# Nanobody variants against a STAS/SEC14 domain-containing protein

The target is a STAS/SEC14 domain-containing protein from Pseudoalteromonadaceae.

Target sequence (possibly one domain of the protein): MEFKNHYGSVSIITDGPIIIGQFSGNINARLVNDFAVDLKKHISALAGKPWAYISHSTQLLATTPDAERGFTHLFRALQGTNCIATAYMFSSSIVLNQMKRIIAQAQSPIQIMDCLFDDLDSAKAYVLKQLEFAEMAC

Starting nanobody, numbered sequentially rather than by an antibody scheme: EVQLVESGGGLVQPGGSLTLSCAASGFLSSNSQDAWYRQAPGKKRELVAYINNVGIILYMKSVKGRFTISRDNAKNSVYLQMNSLRAEDTAVYYCAALDLRTGDVYWGQGTLVTVSS

Computed backbone of the complex, before any changes:
């Protein structure tokens, strides 16, 4: 589902166990809340199975300070889920620095410089290898 | 060639603790993922704990809160701290690694953990 205002937009796409968040423009706290509500629905639909997140945010320009706080709360809430891999696609150094702050403030272990990608196919391949590894049974 | 060697298995009483270690010899890229699996007699091998290249961790439901996976990149080692052990934790424990650069998966030979009175 897509949510938007005059300044920016967010949508969620799924590809099996992969949830893809697409952010464009300037993101305020209301859009973060809309994203969080919709994301939780997609996580619930996975019924506790391992899943992965891709941030497809090459068109994301910036977030407001209130939106940064909203993302921090979301990152904390997601630590109790079965997300086993994340990948990020940003084109803005402003956004990258905002995400580093969010990760630090949420006390998340994510080393974002090790999961940045230039294209969706590479990001998908990266998270799929991890999902396959985590789902191995011998 | 990469070889994974588990150690730290043994006999322990219920409620006890044990630390498993997995040391990698040879080359492993910094982009590796690590996991502990276990196989009890007559059962399928199952994931116990997982840690990926950026520090995301997953535990199987029955061990969450009792087991802790950690990694020391300087020592090329992965650990499984097992607390509050139960009889149902008895199994051969295997470490496994995925090298994201090559797609290769490596397995150790396993270490036996027996939880018994």
């Amino acid at each position: 589902m897509e949510f938007k205002n005059h300044y920016g937009s967010v949508s969620i796409i799924t590809d099996g166990p992969i949830i893809i968040g697409q952010f464009s423009g300037n993101i305020n706290a209301r859009l973060v809340n809309d994203f969080a509500v919709d994301l939780k629905k997609h996580i619930s639909a996975l019924a506790g199975k391992p899943w992965a997140y891709i941030s497809h945010s090459t068109q994301l320009l910036a977030t407001t300070p209130d939106a940064e706080r909203g993302f921090t709360h979301l990152f904390r809430a997601l630590q109790g889920t079965n997300c086993i891999a994340t990948a990020y696609m940003f084109s803005s150094s402003i956004v990258l620095n905002q995400m580093k702050r969010i990760i630090a403030q949420a006390q998340s272990p994510i080393q974002i410089m090790d999961c940045l990608f230039d294209d969706l196919d590479s990001a998908k391949a990266y998270v799929l290898k991890q999902l396959e590894f985590a789902e191995m049974a011998c | 060639e990469v070889q994974l060697v588990e150690s730290g298995g043994g006999l322990v009483q219920p409620g006890g603790s044990l630390t498993l270690s997995c040391a990698a010899s040879g080359f492993l890229s910094s982009n590796s993922q690590d996991a502990w699996y276990r196989q009890a007699p007559g059962k399928k091998r199952e994931l116990v704990a997982y840690i990926n290249n950026v520090g995301i961790i997953l535990y199987m439901k029955s061990v969450k809160g009792r087991f802790t996976i950690s990694r020391d990149n300087a020592k090329n080692s992965v650990y499984l701290q097992m607390n509050s052990l139960r009889a149902e934790d008895t199994a051969v424990y295997y470490c496994a690694a995925l090298d994201l650069r090559t797609g290769d998966v490596y397995w150790g030979q396993g270490t036996l953990v027996t939880v018994s009175s």

Every structure and effect on binding described here comes from computation, not experiment.

## 1. Tyr50 to Phe and Asn53 to Thr

In the binder's CDR2, Tyr50 lies against target Ile84, Phe133 and Ala134 and hydrogen bonds to Gln130 and the Ile84 backbone. Binder Asn53 hydrogen bonds to target Tyr126. The predicted direction for binding is downward, so the starting design remains the parent sequence, the best so far.

Phe50 keeps the ring contacts but has no hydroxyl for hydrogen bonding, and Thr53 finds no steady partner. Binder Val54 also loses its backbone bond to target Gln111. Lost polar contacts may explain the drop, though neither edit is isolated.

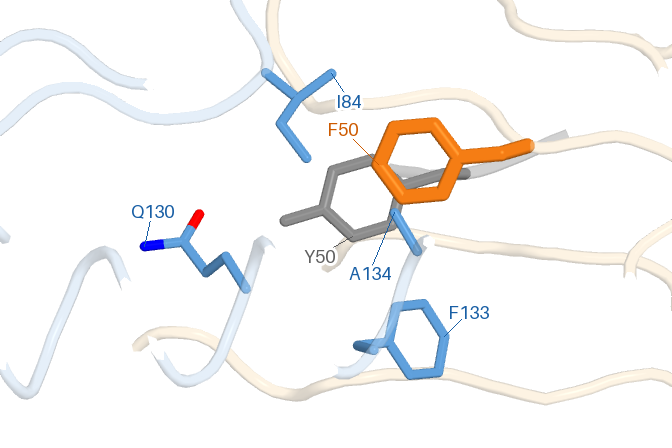
Tyr50 to Phe, with the old side chain gray, the new one orange, and target Ile84, Gln130, Phe133 and Ala134 blue. Here and below, any dashes link polar atoms that lie close in one sampled model; the text follows the consensus of the predictions, so the two can differ.

## 2. Ile56 to Val

Binder Ile56, in CDR2, touches target Ile84, Ala85, Thr86 and Ile110. Put simply, the edit is predicted to make the binder stick more tightly, and Val56 enters the parent sequence.

Valine reaches only target Ile84. Binder Val54 and Leu58 pick up target Pro109 and Pro50, respectively, and target Gln130 now hydrogen bonds to binder Gln33 instead of Tyr50 and Asn52. Tyr50 also loses its bond to the target Ile84 backbone. The shorter side chain may let CDR2 settle more comfortably against the target's loops.

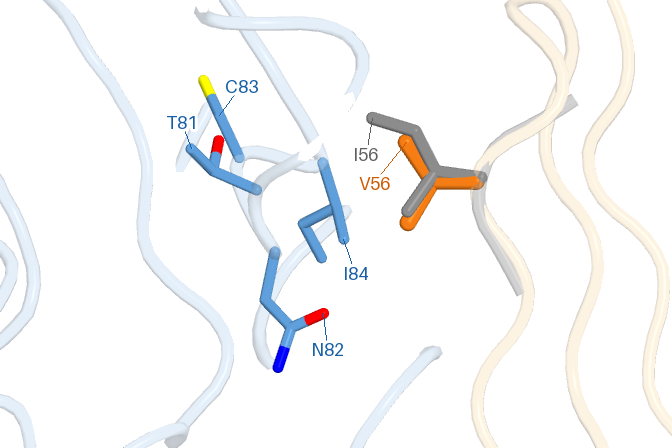
Ile56 to Val near target Thr81, Asn82, Cys83 and Ile84, with the old binder laid onto the new pose.

## 3. Asn53 to Pro

In the new parent sequence, Asn53 only grazes target Pro109. Computed against that parent, the outcome is flat for binding, and the edit is not kept.

Pro53 is just as peripheral, which suggests that this position contributes little in the current pose.

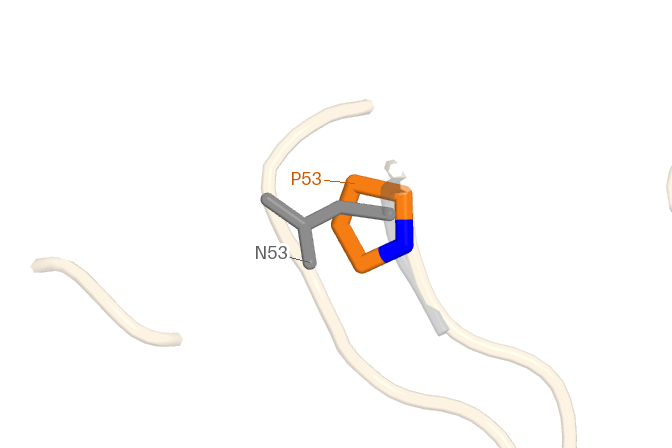
Asn53 to Pro, with no target residue near enough to draw.

## 4. Asn31 to Asp and Asn52 to Asp

Binder Asn31, in CDR1, brushes target Asp114, while Asn52 in CDR2 hydrogen bonds to the target Ile84 backbone. With these edits, the binder is expected to bind far less avidly, and the parent sequence stands.

The mutant cannot be placed reliably on the target. Asp31 might repel target Asp114, and a charged Asp52 side chain cannot donate a hydrogen bond as the amide can. Either could contribute.

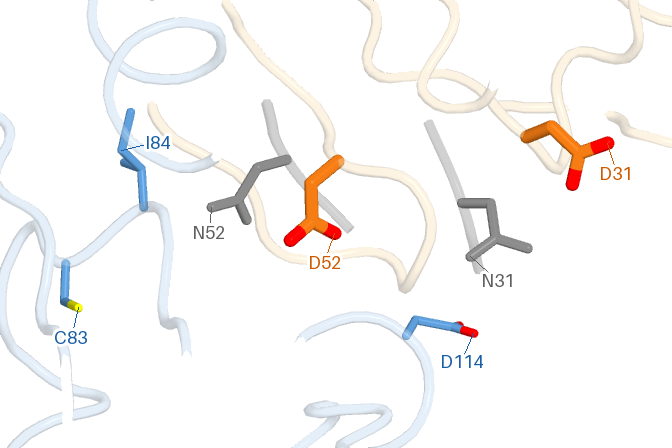
Asn52 to Asp and Asn31 to Asp, with target Cys83, Ile84 and Asp114.

## 5. Asn52 to Met and Leu100 to Lys

Binder Asn52 bonds to the target Ile84 backbone, and Leu100 in CDR3 rests on target Gln130. Predicted binding moves sharply downward, and both edits are dropped.

No dependable pose emerges. Methionine lacks the hydrogen-bonding amide, and lysine may bring a like charge near target Lys129, but their effects cannot be separated.

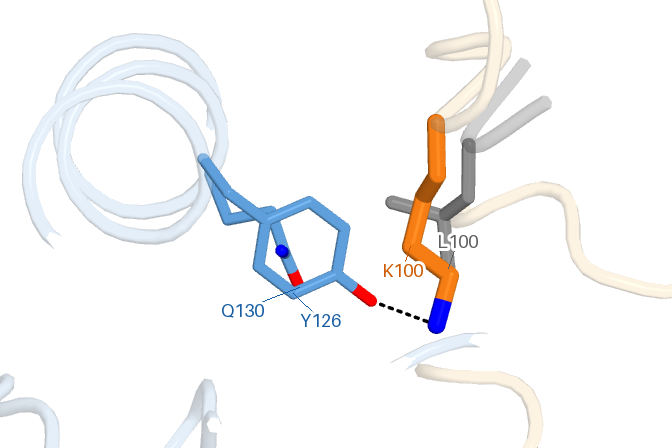
Leu100 to Lys, with target Tyr126 and Gln130.

## 6. Asn31 to Leu

Binder Asn31 makes only glancing contact with target Asp114. In short, the modelled mutant sticks about as before, so the parent sequence keeps Asn31.

Leu31 also skims Asp114, while binder Val56 loses touch with target Ile84. Position 31 seems marginal enough here to accept a nonpolar side chain.

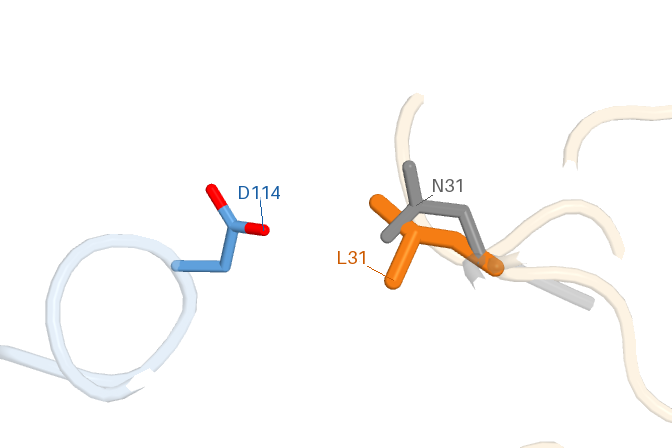
Asn31 to Leu beside target Asp114.

## 7. Leu58 to Ser and Leu100 to Met

Binder Leu58, in CDR2, lies against target Pro50 and Asn82, and binder Leu100 against target Gln130. Compared with the parent sequence, the computed outcome is strongly negative for binding, and neither edit is kept.

The pose is too uncertain to assign contacts. Small, polar serine probably cannot cover the surface that leucine does, although the more flexible Met100 may also carry a cost.

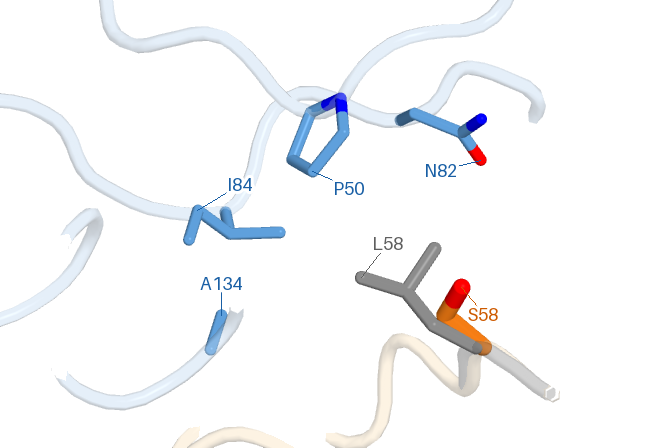
Leu58 to Ser laid onto the earlier design's pose, with target Pro50, Asn82, Ile84 and Ala134.

## 8. Asn52 to Met and Leu58 to Ser

Both CDR2 residues face target loops: Asn52 bonds to the Ile84 backbone, and Leu58 covers Pro50 and Asn82. With this pair, the prediction is that the binder may well bind far less avidly. The parent sequence is unchanged.

Met52 touches target Ile84 without the hydrogen bond, and Ser58 hardly reaches target Asn82. Binder Tyr50 leaves target Phe133 and bonds to Asn82, while binder Val56 comes off Ile84. Every mutant carrying Met52 or Ser58 fares badly, suggesting that the original residues help seat CDR2, though neither edit is tested alone.

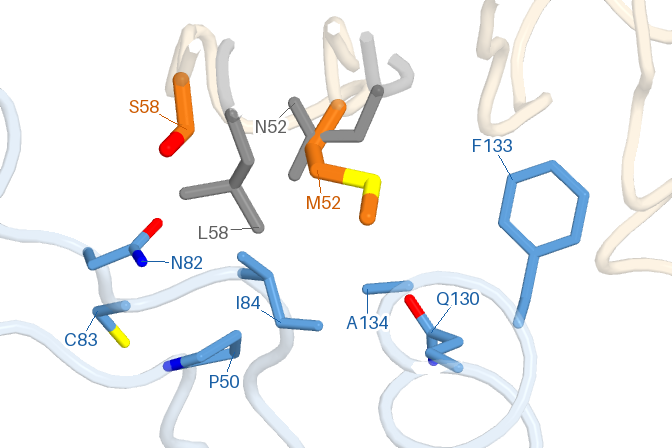
Asn52 to Met and Leu58 to Ser among target residues including Pro50, Asn82, Ile84 and Phe133.

## 9. Asp34 to Glu and Leu98 to Thr

Binder Asp34, in CDR1, scarcely meets target Phe133. Leu98, in CDR3, lies across Lys129, Gln130 and Phe133 on a target helix. The direction for computed binding is steeply downward, and the edits are discarded.

There is no trustworthy pose to inspect. Threonine may be too short and polar to replace leucine against the helix, but a contribution from Glu34 cannot be excluded.

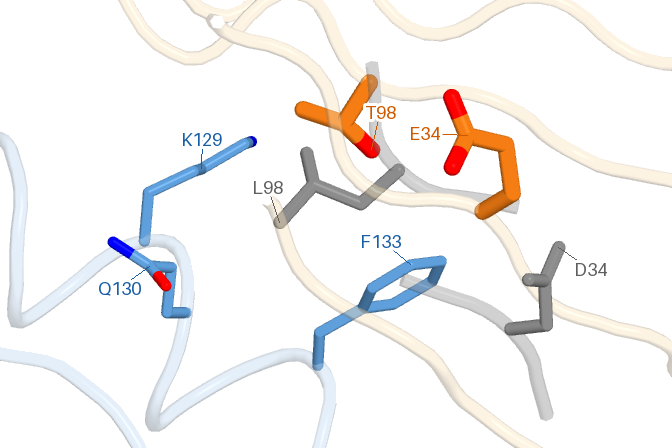
Leu98 to Thr and Asp34 to Glu, with target Lys129, Gln130 and Phe133.

## 10. Ala35 to Val and Val56 to Leu

Binder Ala35, in CDR1, touches target Phe133, and binder Val56 touches target Ile84. Put simply, enlarging both is predicted to loosen binding, so the parent sequence stays.

Val35 still meets target Phe133, but binder Tyr50 no longer does. Leu56 spreads over target Ile84, Ala85, Thr86 and Ile110, as Ile56 does in the starting design, and some of that design's hydrogen bonds return. Extra bulk at either site may push the binder into a less favorable fit despite the added contacts.

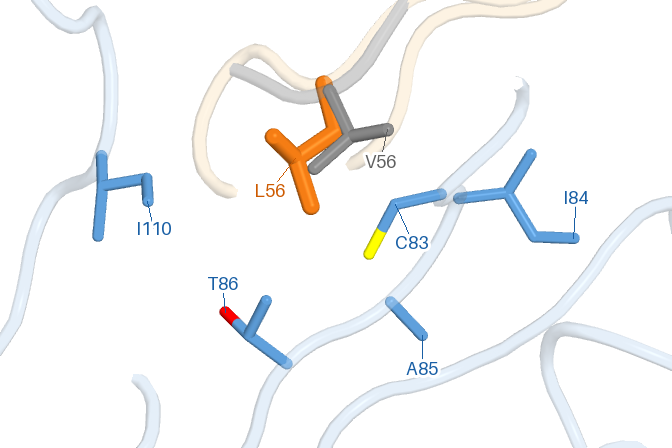
Val56 to Leu with target Cys83, Ile84, Ala85, Thr86 and Ile110, the old binder laid onto the new pose.

## 11. Leu98 to Gln

Binder Leu98 covers target Lys129, Gln130 and Phe133. Computed against the parent sequence, the outcome is negative for binding, and leucine is retained.

Gln98 touches only Phe133, and binder Gln33 moves its hydrogen bond to the backbone of target Gln130. This single edit suggests that position 98 needs a nonpolar side chain to match the aromatic ring and the hydrocarbon stems of the target's lysine and glutamine.

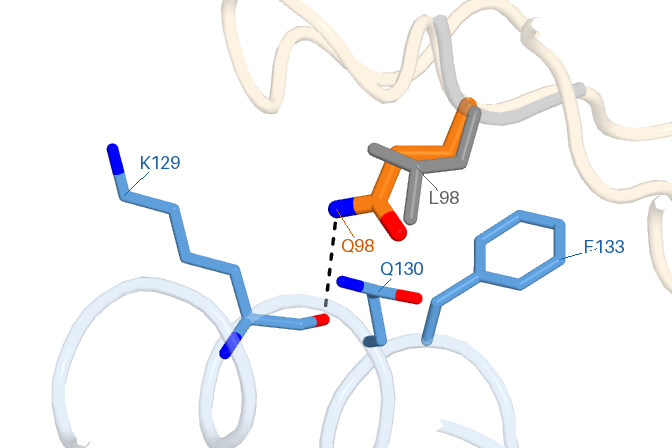
Leu98 to Gln, with target Lys129, Gln130 and Phe133.

## 12. Asp34 to Ser

Binder Asp34 sits at the fringe of target Phe133. With serine there, the binder is expected to bind much as before, and the edit is not carried forward.

Ser34 makes equally little contact, so the acidic group appears dispensable.

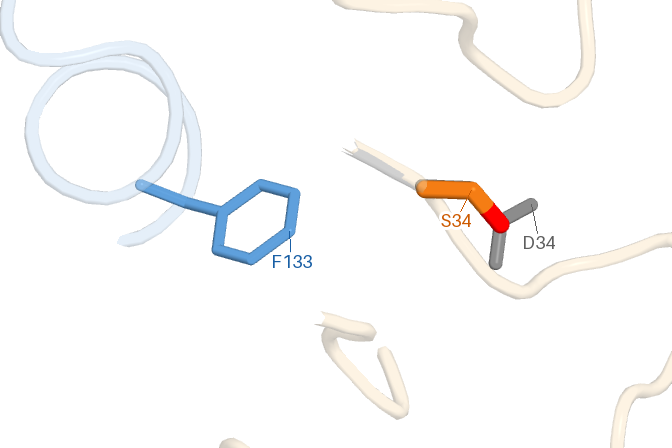
Asp34 to Ser near target Phe133.

## 13. Asp34 to Arg and Tyr50 to Phe

Binder Asp34 grazes target Phe133, while binder Tyr50 rests on target Ile84, Phe133 and Ala134. The predicted direction for binding is upward, and this mutant becomes the parent sequence.

Arg34 stays peripheral, Phe50 keeps the ring contacts, and binder Leu58 gains target Ile84. Unlike in mutant 1, the tyrosine being replaced has no hydrogen bonds to the target to lose, which may make its hydroxyl expendable. The contacts do not reveal which edit brings the gain.

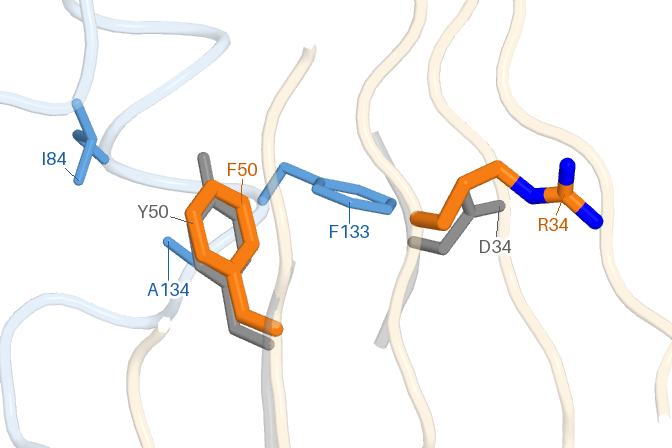
Tyr50 to Phe and Asp34 to Arg, with target Ile84, Phe133 and Ala134.

## 14. Gln33 to Ala

Binder Gln33, in CDR1, hydrogen bonds to target Gln130 and the Ile84 backbone and leans on Phe133. Simply put, the modelled binder sticks about as tightly as before, and Gln33 stays in the parent sequence.

Ala33 keeps only the Phe133 contact, and the pose shifts. Binder Asn31 loses its hydrogen bond to target Asp114, but binder Asn52 and Asn53 form new ones to target Gln130 and Tyr126, respectively. These may offset the losses.

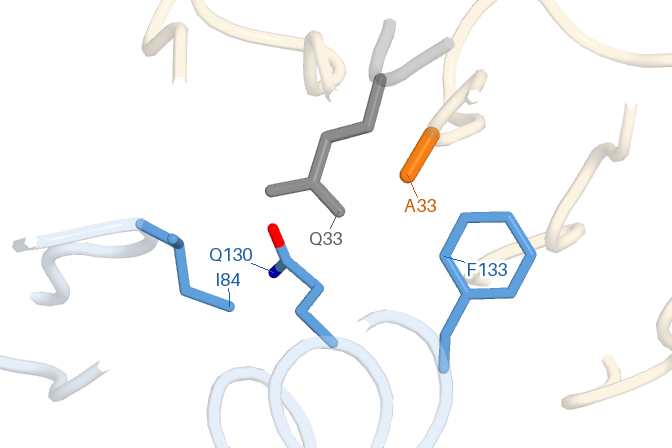
Gln33 to Ala, with target Ile84, Gln130 and Phe133.

## 15. Phe50 to Tyr and Gly103 to Gln

Binder Phe50 contacts target Ile84, Phe133 and Ala134, and the backbone of Gly103, in CDR3, hydrogen bonds to target Lys129. Against the parent sequence, the computed outcome is positive for binding, and both edits are carried forward.

Tyr50 has the same partners as Phe50. Gln103 preserves the backbone bond and adds contact with target Tyr126, while binder Leu58 lets go of target Asn82 and Ile84. Wider coverage of the helix is a plausible reason for the gain, although the paired edits leave the credit open.

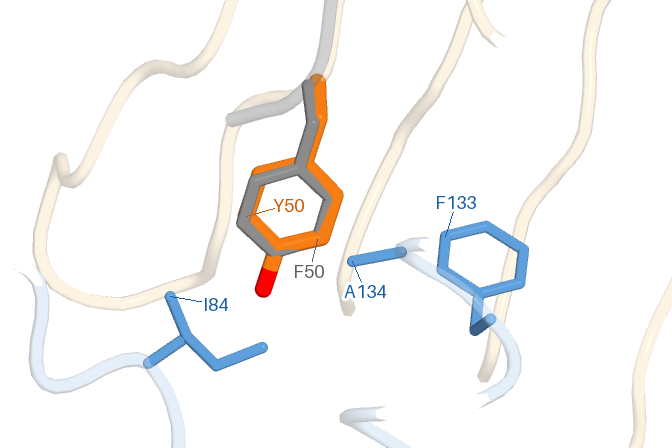
Phe50 to Tyr, with target Ile84, Phe133 and Ala134.

## 16. Asn31 to Gln and Asn53 to Asp

Binder Asn31 now touches target Gln111 and hydrogen bonds to Asp114, while binder Asn53 brushes target Pro109. With these edits, the modelled binder may well bind less avidly, so neither is kept.

Gln31 touches the same residues without the hydrogen bond, and Asp53 remains peripheral. Binder Gln103 loses its hold on target Tyr126 and Lys129. These losses may outweigh new framework contacts with target Met136.

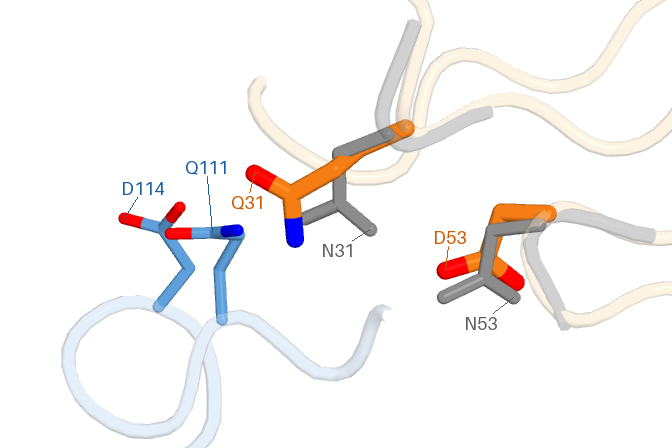
Asn31 to Gln and Asn53 to Asp, with target Gln111 and Asp114.

## 17. Ala35 to Leu and Leu58 to Ile

Binder Ala35 meets target Phe133, and binder Leu58 meets target Pro50 and Met136. Predicted binding heads downward, leaving the parent sequence in place.

Leu35 reaches both Phe133 and Met136, while Ile58 keeps only Pro50. In the binder's framework, Tyr37 loses its hydrogen bond to the target Phe133 backbone, and Leu47 loses target Ala134. As in mutant 10, bulk at position 35 may disturb its neighbors, though the edit at 58 could also matter.

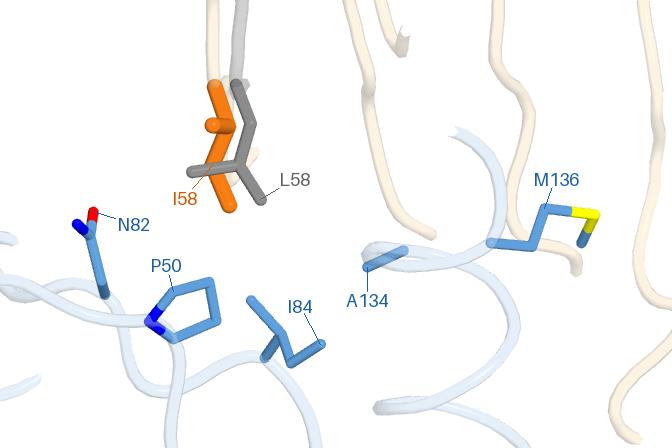
Leu58 to Ile, with target Pro50, Asn82, Ile84, Ala134 and Met136.

## What the predictions favor

Mutant 15 is the best overall, with a confidently modelled interface and far better predicted binding than the start. Its net edits are Asp34 to Arg, Ile56 to Val and Gly103 to Gln.

Final sequence: EVQLVESGGGLVQPGGSLTLSCAASGFLSSNSQRAWYRQAPGKKRELVAYINNVGVILYMKSVKGRFTISRDNAKNSVYLQMNSLRAEDTAVYYCAALDLRTQDVYWGQGTLVTVSS

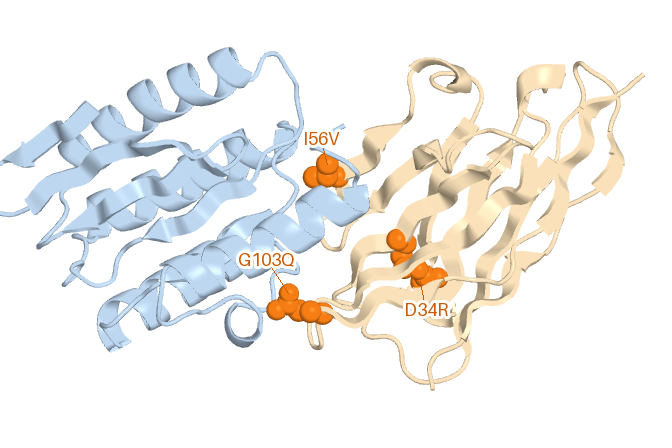
The final complex, with the target pale blue, the binder pale orange and side chains that differ from the start as orange spheres.

The predictions favor a largely nonpolar pocket around target Phe133, formed by binder Gln33, Ala35, Tyr50, Ala96, Leu98 and Val105, with Tyr37 bonding to the target backbone. Within it they prefer leucine at 98 and, less certainly, a small residue at 35. Either tyrosine or phenylalanine can supply the ring at 50. Binder Leu100 and Gln103 extend coverage along the helix to target Gln130 and Tyr126.

Against the target's loops, the favored binder has an amide at 52 to bond with the Ile84 backbone, a compact valine at 56, and leucine at 58 against target Pro50. Binder positions 31, 33, 34 and 53 each tolerate at least one substitution.

The predictions argue against a polar residue at 98 and extra bulk at 56. On the weaker evidence of paired edits, they also argue against replacing Asn52, Leu58 or Leu100, or enlarging Ala35.